# Reading a minibinder interface against AsnC

Our starting design is a 68-residue minibinder with three helices, set against the bacterial transcription regulator AsnC. Every structure and outcome here is computed, and none rests on a binding measurement.

Target sequence: MRVKPLPGQLHLVEEAIRRIPEFVECDKVTGDDCFICRLFLHSIEQLDAILSKVTERAETSTVIVKSTPVARRLPPLA

Starting design: SDSELVRQLVALFYRVMEENGGSYEITHKPVRQFLRKARAFFRKNGVSSARKRRLLRLMFEQLINDNQ

A model of the two together, with the target as the first chain:
């Protein structure tokens, strides 16, 4: 999920994300105050509940992960 | 059968996404629209509360598999 806080809402959006356990990863990225988050969900109803909490203060865009060709791993040693 | 109802729910979801611009990127508006239409679909087909949750879970799994 990409999350773009509305103007002045960055701290409230970040706090809301911290309180939502379905967000298993969240990185603040360069650009227009955007977060890139990963969620683990079992249903569209869970997605609706999370979106109801977040979209009050942010624009969002979610894509479904089809597969993970590379799992999280340590980089090779130099 | 559950398989038929799941296929119809998946078709409903894709139709709702198409009506909202045809993107595979999911925003909140089409999610709310889908759930509203899914509730009407469940009433029309006489689906119990426990069966609704199972069908929506199976529908979500089918969405993941269709995108592989």
């Amino acid at each position: 999920m990409r999350v773009k806080p509305l103007p002045g809402q960055l701290h409230l959006v970040e706090e809301a994300i911290r309180r939502i356990p379905e967000f298993v990863e969240c990185d603040k990225v360069t650009g227009d105050d955007c977060f890139i988050c990963r969620l683990f969900l079992h249903s569209i109803e869970q997605l609706d509940a999370i979106l109801s909490k977040v979209t009050e203060r942010a624009e969002t865009s979610t894509v479904i992960v089809k597969s993970t060709p590379v799992a999280r791993r340590l980089p090779p040693l130099a | 059968s559950d398989s038929e109802l799941v296929r119809q729910l998946v078709a409903l979801f894709y139709r709702v996404m198409e009506e909202n611009g045809g993107s595979y990127e999911i925003t909140h508006k089409p999610v709310r629209q889908f759930l509203r239409k899914a509730r009407a679909f469940f009433r029309k087909n006489g689906v119990s509360s426990a069966r609704k949750r199972r069908l929506l879970r199976l529908m979500f799994e089918q969405l993941i598999n269709d995108n592989q």

The binder's second helix lies along the target helix running from I44 to T55, while its third reaches target L41 to E45 and target I64. The binder loop before helix 2 runs beside target S61 to I64. The starting design is our first lead, and all substitutions are in the binder.

## Variant 1

F13 in helix 1 rests on target I44, R32 grazes target D48, N67 grazes target K66, and terminal Q68 has no steady partner. Would you rate F13W, R32N, N67M and Q68F together as positive, negative or null for affinity?

Prediction: Negative, most likely, and strongly so. The complex cannot be modelled reliably. Tryptophan may crowd the space beside target I44, though no substitution is isolated.

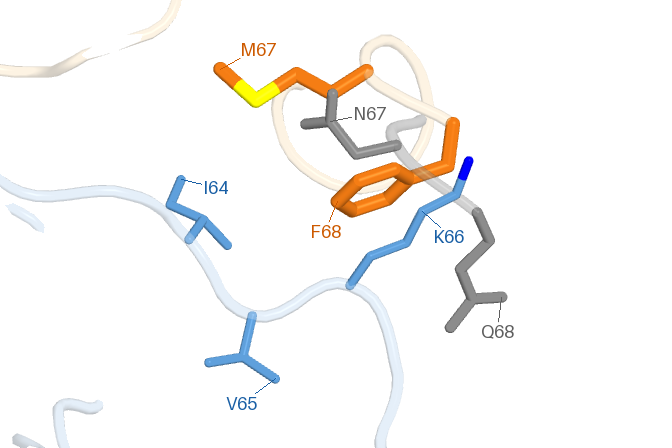
Q68F and N67M near target I64, V65 and K66, with old side chains gray, new ones orange and target residues blue. Only one of the repeated predictions is pictured each time, with dashes for its possible hydrogen bonds; the text goes by what most predictions agree on, which may be fewer bonds.

## Variant 2

R32 skims target D48. In helix 3, F60 covers target L41, H42, S43 and I44, and binder I64 meets target I64. Do R32K, F60L and I64M leave the binder holding the target better or worse than the current lead does?

Prediction: Worse. K32 and M64 keep the old contacts, but L60 misses target I44, and binder H28 loses its packing against target T55. Leucine plausibly covers this patch less well than a broad ring.

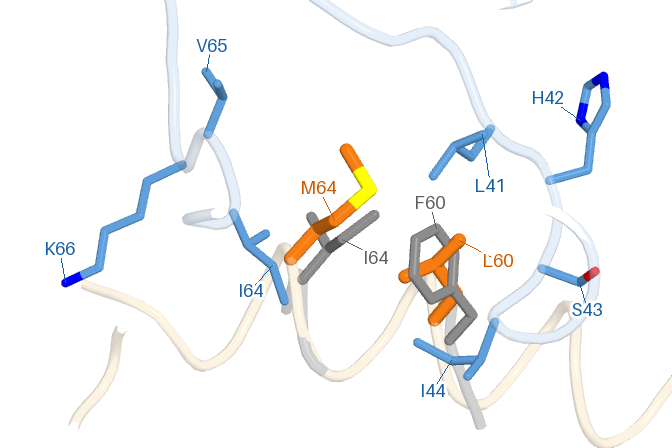
F60L and I64M beside target L41 to I44 and I64 to K66.

## Variant 3

Loop residue E25 forms a salt bridge with target R2 and a hydrogen bond with target S61. F34 in helix 2 touches target I44, and binder I64 touches target I64. How do E25V, F34L and I64L compare with the current lead?

Prediction: They probably underperform it by far, leaving the binder's placement uncertain. Valine can supply neither of glutamate's polar interactions, although the leucines may also contribute.

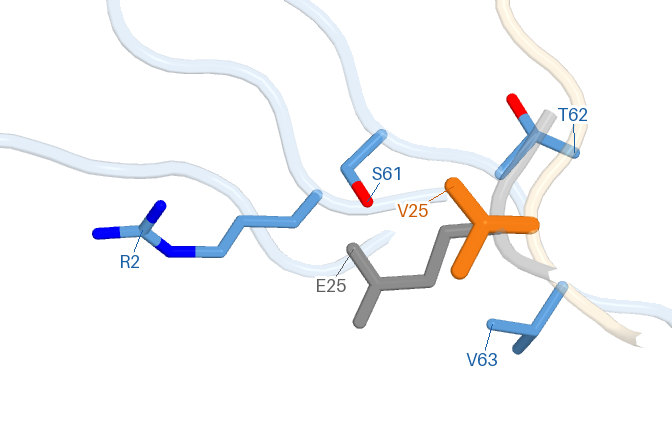
E25V with target R2, S61, T62 and V63.

## Variant 4

Loop residue Y24 leans on target V63, and N67 brushes target K66. E4 in helix 1 and K52 in helix 3 have no steady partners. Are E4A, Y24D, K52R and N67H positive, negative or null for affinity?

Prediction: Strongly positive, most likely, and all four carry forward in a new lead. H67 settles against target I64 while binder L63 loses its packing there, and D24 only skims target T62 and V63. These modest shifts do not explain so large a gain.

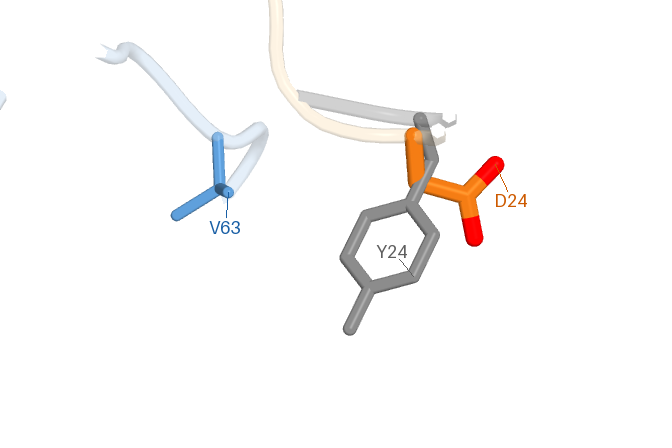
Y24D next to target V63.

## Variant 5

L35 in helix 2 now contacts target D48. In helix 3, L56 touches target E45, H67 touches target I64, and M59 has no steady contact. Is binding better or worse with L35M, L56Y, M59G and H67Y?

Prediction: Neither; it looks about equal, so the lead stays. M35 extends to target I44 and E45, while both tyrosines keep the old partners. These sites seem accommodating, unless gains and losses cancel.

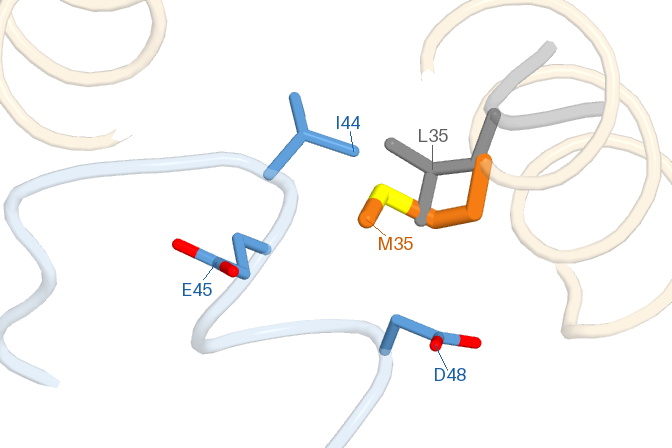
L35M with target I44, E45 and D48.

## Variant 6

Binder N45 and E61 make no lasting target contact, and H67 lies against target I64. How does the binder fare with N45R, E61Q and H67N?

Prediction: It probably matches the current lead, which we keep. R45 and Q61 find no partners, and the restored asparagine also reaches target I64. Histidine alone therefore seems an unlikely source of variant 4's gain.

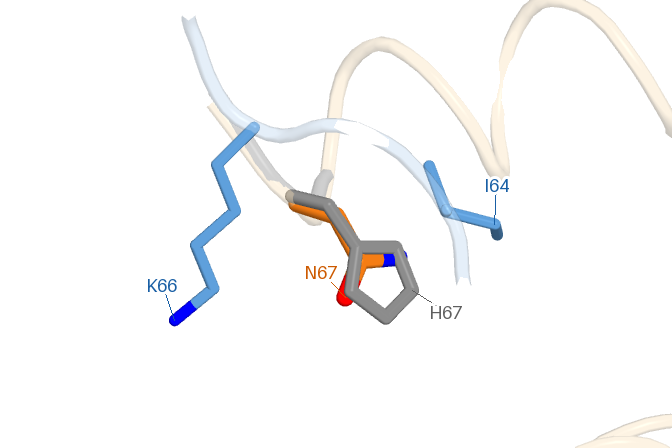
H67N near target I64 and K66.

## Variant 7

H28 in helix 2 hydrogen-bonds to target D48, S52 and T55 and rests against target L51. F60 covers target L41 to I44, and binder L63 and I64 border target I64. How would you rate H28Y, F60I, L63K and I64L for affinity?

Prediction: Very negative, most likely, with no dependable bound arrangement. Tyrosine probably cannot reproduce histidine's compact hydrogen bonding, and isoleucine lacks the reach of F60's ring.

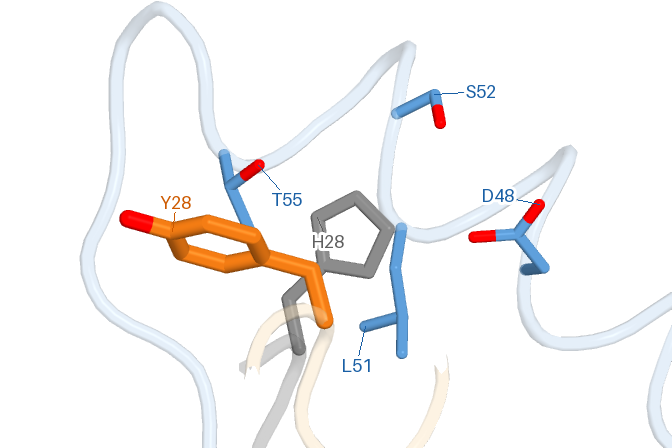
H28Y, overlaid on the lead's pose, with target D48, L51, S52 and T55.

## Variant 8

E25 pairs with target R2, H28 bonds to the target helix, F60 spans target L41 to I44, and binder I64 meets target I64. With E25R, H28N, F60M and I64M, does the binder grip the target better or worse than the current lead does?

Prediction: Much worse, and the model cannot place the binder with confidence. Arginine would face target R2 with a like charge. Asparagine remains polar but may be too short to replace histidine.

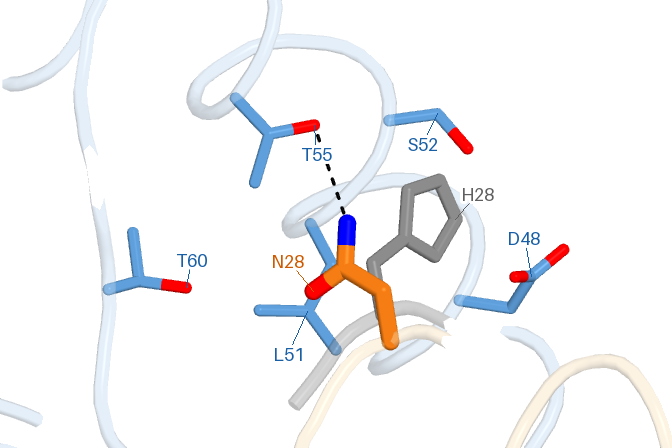
H28N among target D48, L51, S52, T55 and T60.

## Variant 9

In the loop, D24 skims target T62 and V63, while I26 makes a backbone hydrogen bond with target T62 and nestles against target I64. F34 touches target I44, and L35 target D48. How do D24E, I26L, F34I and L35F measure up to the current lead?

Prediction: They probably fall far short, giving no trustworthy complex. Moving the ring from position 34 to 35 may spoil the fit against the target helix.

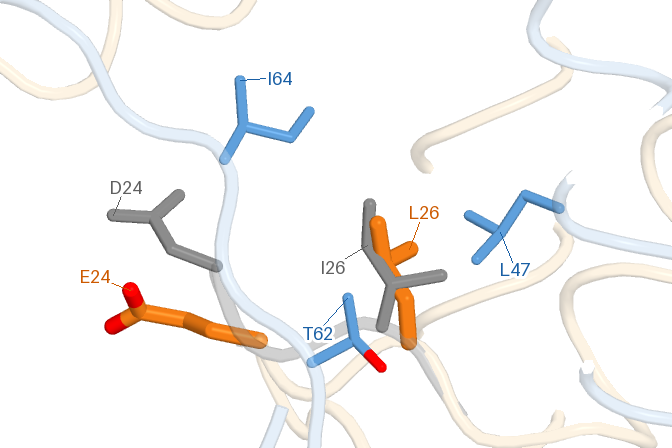
I26L and D24E with target L47, T62 and I64.

## Variant 10

I26 sits against target T62 and I64, L35 against target D48, and Q68 lightly against target V65 and K66. Are I26L, L35M and Q68R positive, negative or null for affinity?

Prediction: Null, most likely, so the lead stands. L26 keeps the backbone bond and adds target L47, and M35 adds target I44 and E45. Binder I64 and H67, however, come off target I64, so the changes may offset each other. Leucine looks acceptable at 26, which points to the other substitutions in variant 9.

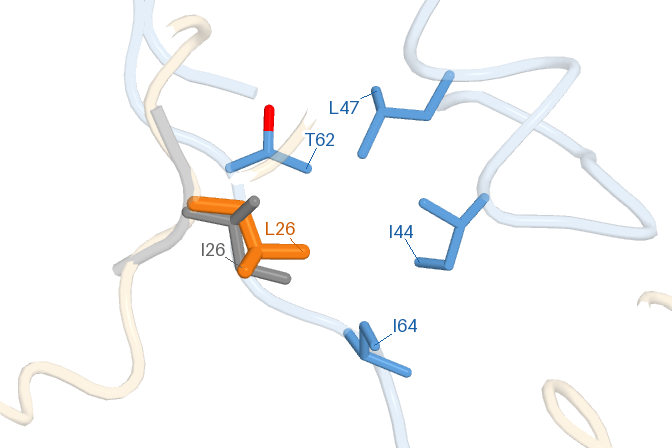
I26L with target I44, L47, T62 and I64.

## Variant 11

E25 engages target R2 and S61, I26 pairs with the backbone of target T62, and R57 in helix 3 grazes target H42 and S43. Is binding better or worse with E25D, I26P and R57N?

Prediction: Far worse, without a reliable docking position. Proline has no backbone NH and restricts the loop's shape, which could disrupt the pairing. Aspartate keeps the charge but has less reach.

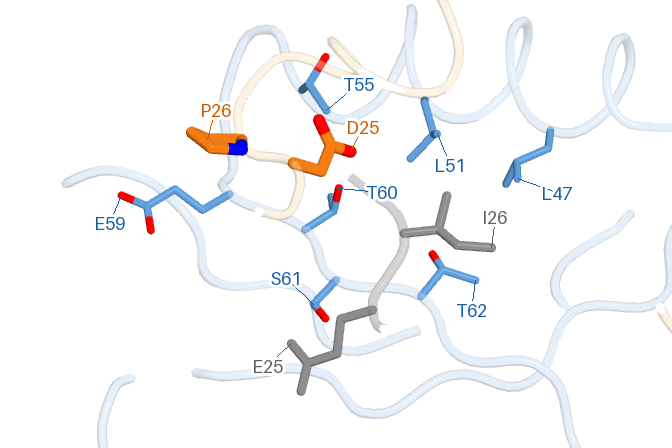
I26P and E25D, overlaid on the lead's pose, near target L47, L51 and E59 to T62.

## Variant 12

H28 bonds to target D48, S52 and T55, F34 touches target I44, R57 skims target H42 and S43, and M59 has no steady partner. How do H28F, F34L, R57I and M59Q affect the binder?

Prediction: It probably underperforms the current lead badly, and its position is unresolved. Phenylalanine offers a ring without histidine's hydrogen-bonding nitrogens, a likely mismatch for these polar neighbors.

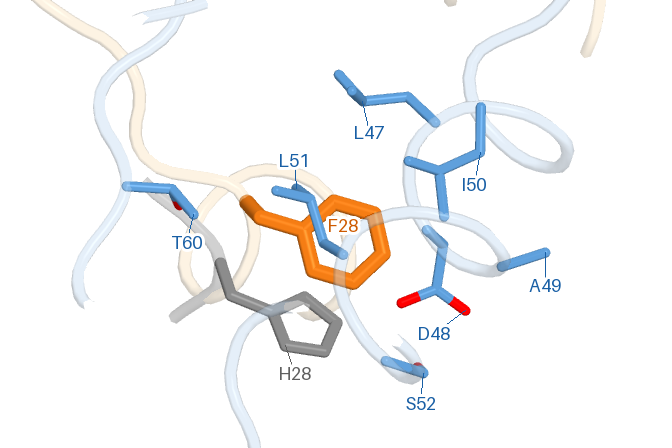
H28F, overlaid on the lead's pose, beside target L47 to S52.

## Variant 13

F13 now only grazes target I44. I26 lies on target T62 and I64, L56 touches target E45, and R57 brushes target H42 and S43. How would you rate F13Q, I26L, L56F and R57P for affinity?

Prediction: Sharply negative, most likely, with no credible complex. I26L and an aromatic residue at 56 have each appeared in neutral variants. Likelier causes are proline distorting helix 3 or glutamine weakening the binder's hydrophobic packing.

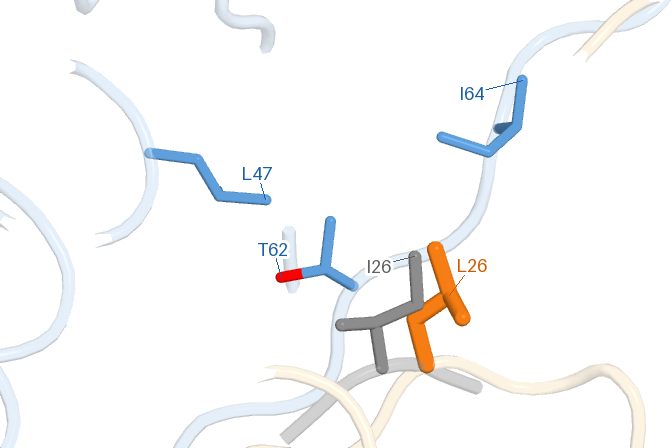
I26L beside target L47, T62 and I64.

## Variant 14

E25 pairs with target R2, I26 with target T62, and L35 with target D48, while R57 skims target H42 and S43. Would a binder carrying E25K, I26W, L35F and R57E hold the target better or worse than the current lead?

Prediction: Much worse, and the bound geometry is uncertain. Lysine would turn attraction to target R2 into repulsion, and tryptophan may overfill a space suited to isoleucine or leucine.

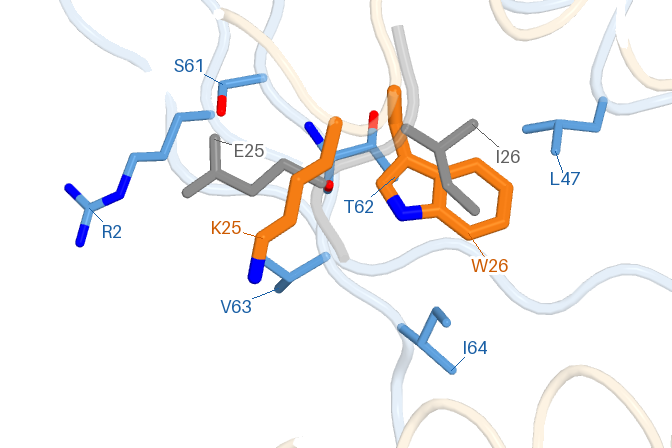
I26W and E25K with target R2, L47 and S61 to I64.

## Variant 15

F34 rests on target I44, R57 brushes target H42 and S43, and Q68 brushes target V65 and K66. How do F34Y, R57F and Q68N compare with the current lead?

Prediction: They probably underperform it. Y34 still meets target I44, F57 leans on target H42, and N68 grazes only target K66. The contacts give no clear cause, though tyrosine's hydroxyl may sit poorly in hydrophobic surroundings.

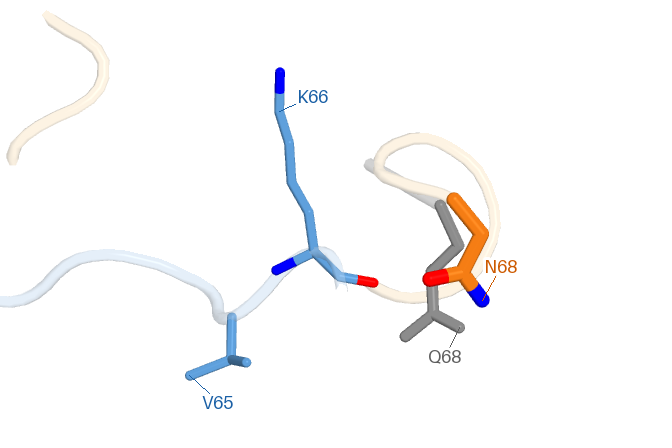
Q68N near target V65 and K66.

## Variant 16

D24 lightly touches target T62 and V63, F34 contacts target I44, and L35 contacts target D48. Are D24M, F34W and L35V positive, negative or null for affinity?

Prediction: Heavily negative, most likely, with no settled binding mode. Tryptophan may be too bulky beside target I44, and valine is shorter and less suited to a helix than leucine.

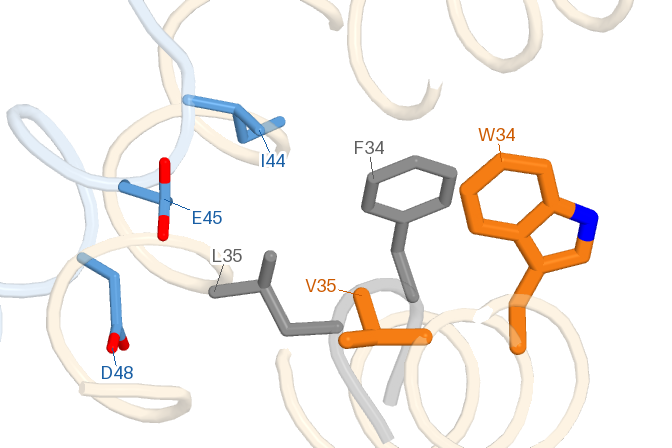
L35V and F34W, overlaid on the lead's pose, with target I44, E45 and D48.

## Variant 17

F13, F34 and F60 surround target I44, and H28 bonds to target D48, S52 and T55. Is binding better or worse with F13N, H28F, F34Y and F60Y?

Prediction: Far worse, and no placement is convincing. The substitutions put polar groups around a hydrophobic target residue and remove them from a polar site, so both regions may suffer.

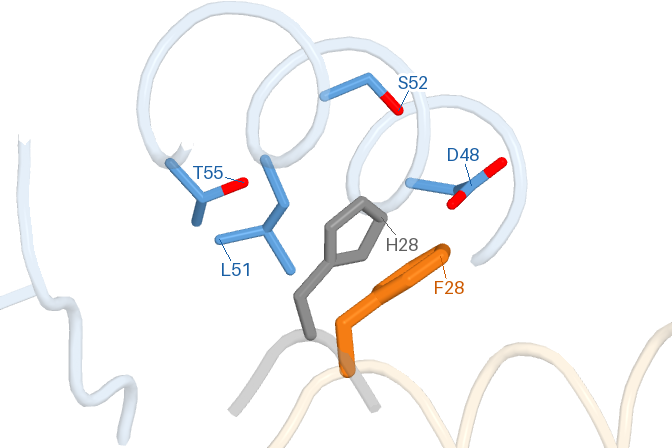
H28F, overlaid on the lead's pose, with target D48, L51, S52 and T55.

## Variant 18

V6 and Q8 in helix 1 and P30 in helix 2 have no steady target contacts. How do V6A, Q8R and P30I affect the binder relative to the current lead?

Prediction: It probably outperforms the lead, and all three are kept. None of the new side chains holds a target contact, but binder V31 gains target L47, L56 gains target I44, and L63 regains target I64. Replacing valine and proline may steady the helices and improve their seating.

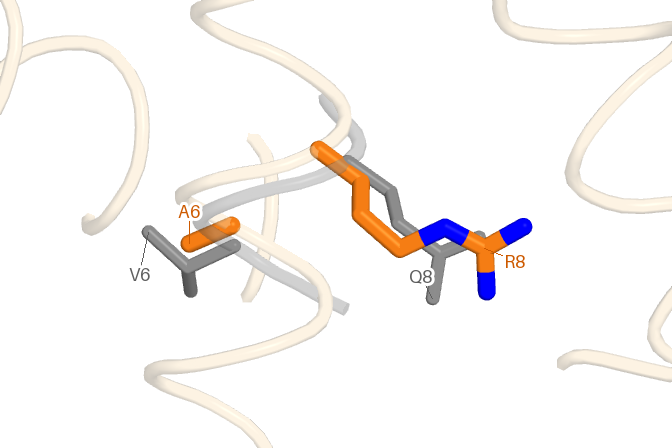
V6A and Q8R, with no target residue close enough to be drawn.

## What the predictions favor

Variant 18 is the best design overall, predicted to bind far better than the start through a confidently modelled interface. It carries E4A, V6A, Q8R, Y24D, P30I, K52R and N67H.

Final design: SDSALARRLVALFYRVMEENGGSDEITHKIVRQFLRKARAFFRKNGVSSARRRRLLRLMFEQLINDHQ

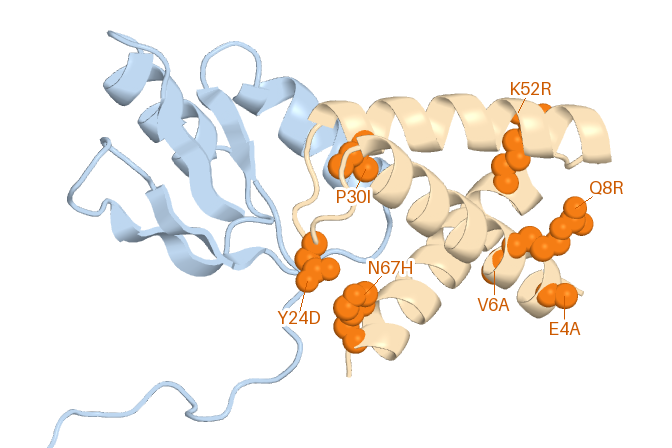
The whole final complex, target pale blue and binder pale orange, with side chains that differ from the start as orange spheres.

The predictions favor glutamate at binder position 25 for target R2 and S61, and isoleucine or leucine at 26 with its backbone paired to target T62. They favor histidine at 28, which combines hydrogen bonds to target D48 and T55 with packing against target L51.

Around target I44, they favor hydrophobic cover from binder V31, F34, L56 and F60, with leucine or methionine at 35 beside target D48. Binder L63, I64 and H67 cover target I64, though position 67 accepts several side chains, and binder Q68 bonds to the backbone of target V65.

They argue against positive charge at binder position 25, proline or tryptophan at 26, and replacing F13, H28, F34 or F60. Because substitutions always come in groups, these warnings remain inferences. Both predicted gains leave the central contacts intact and change residues at the interface's edge or away from it.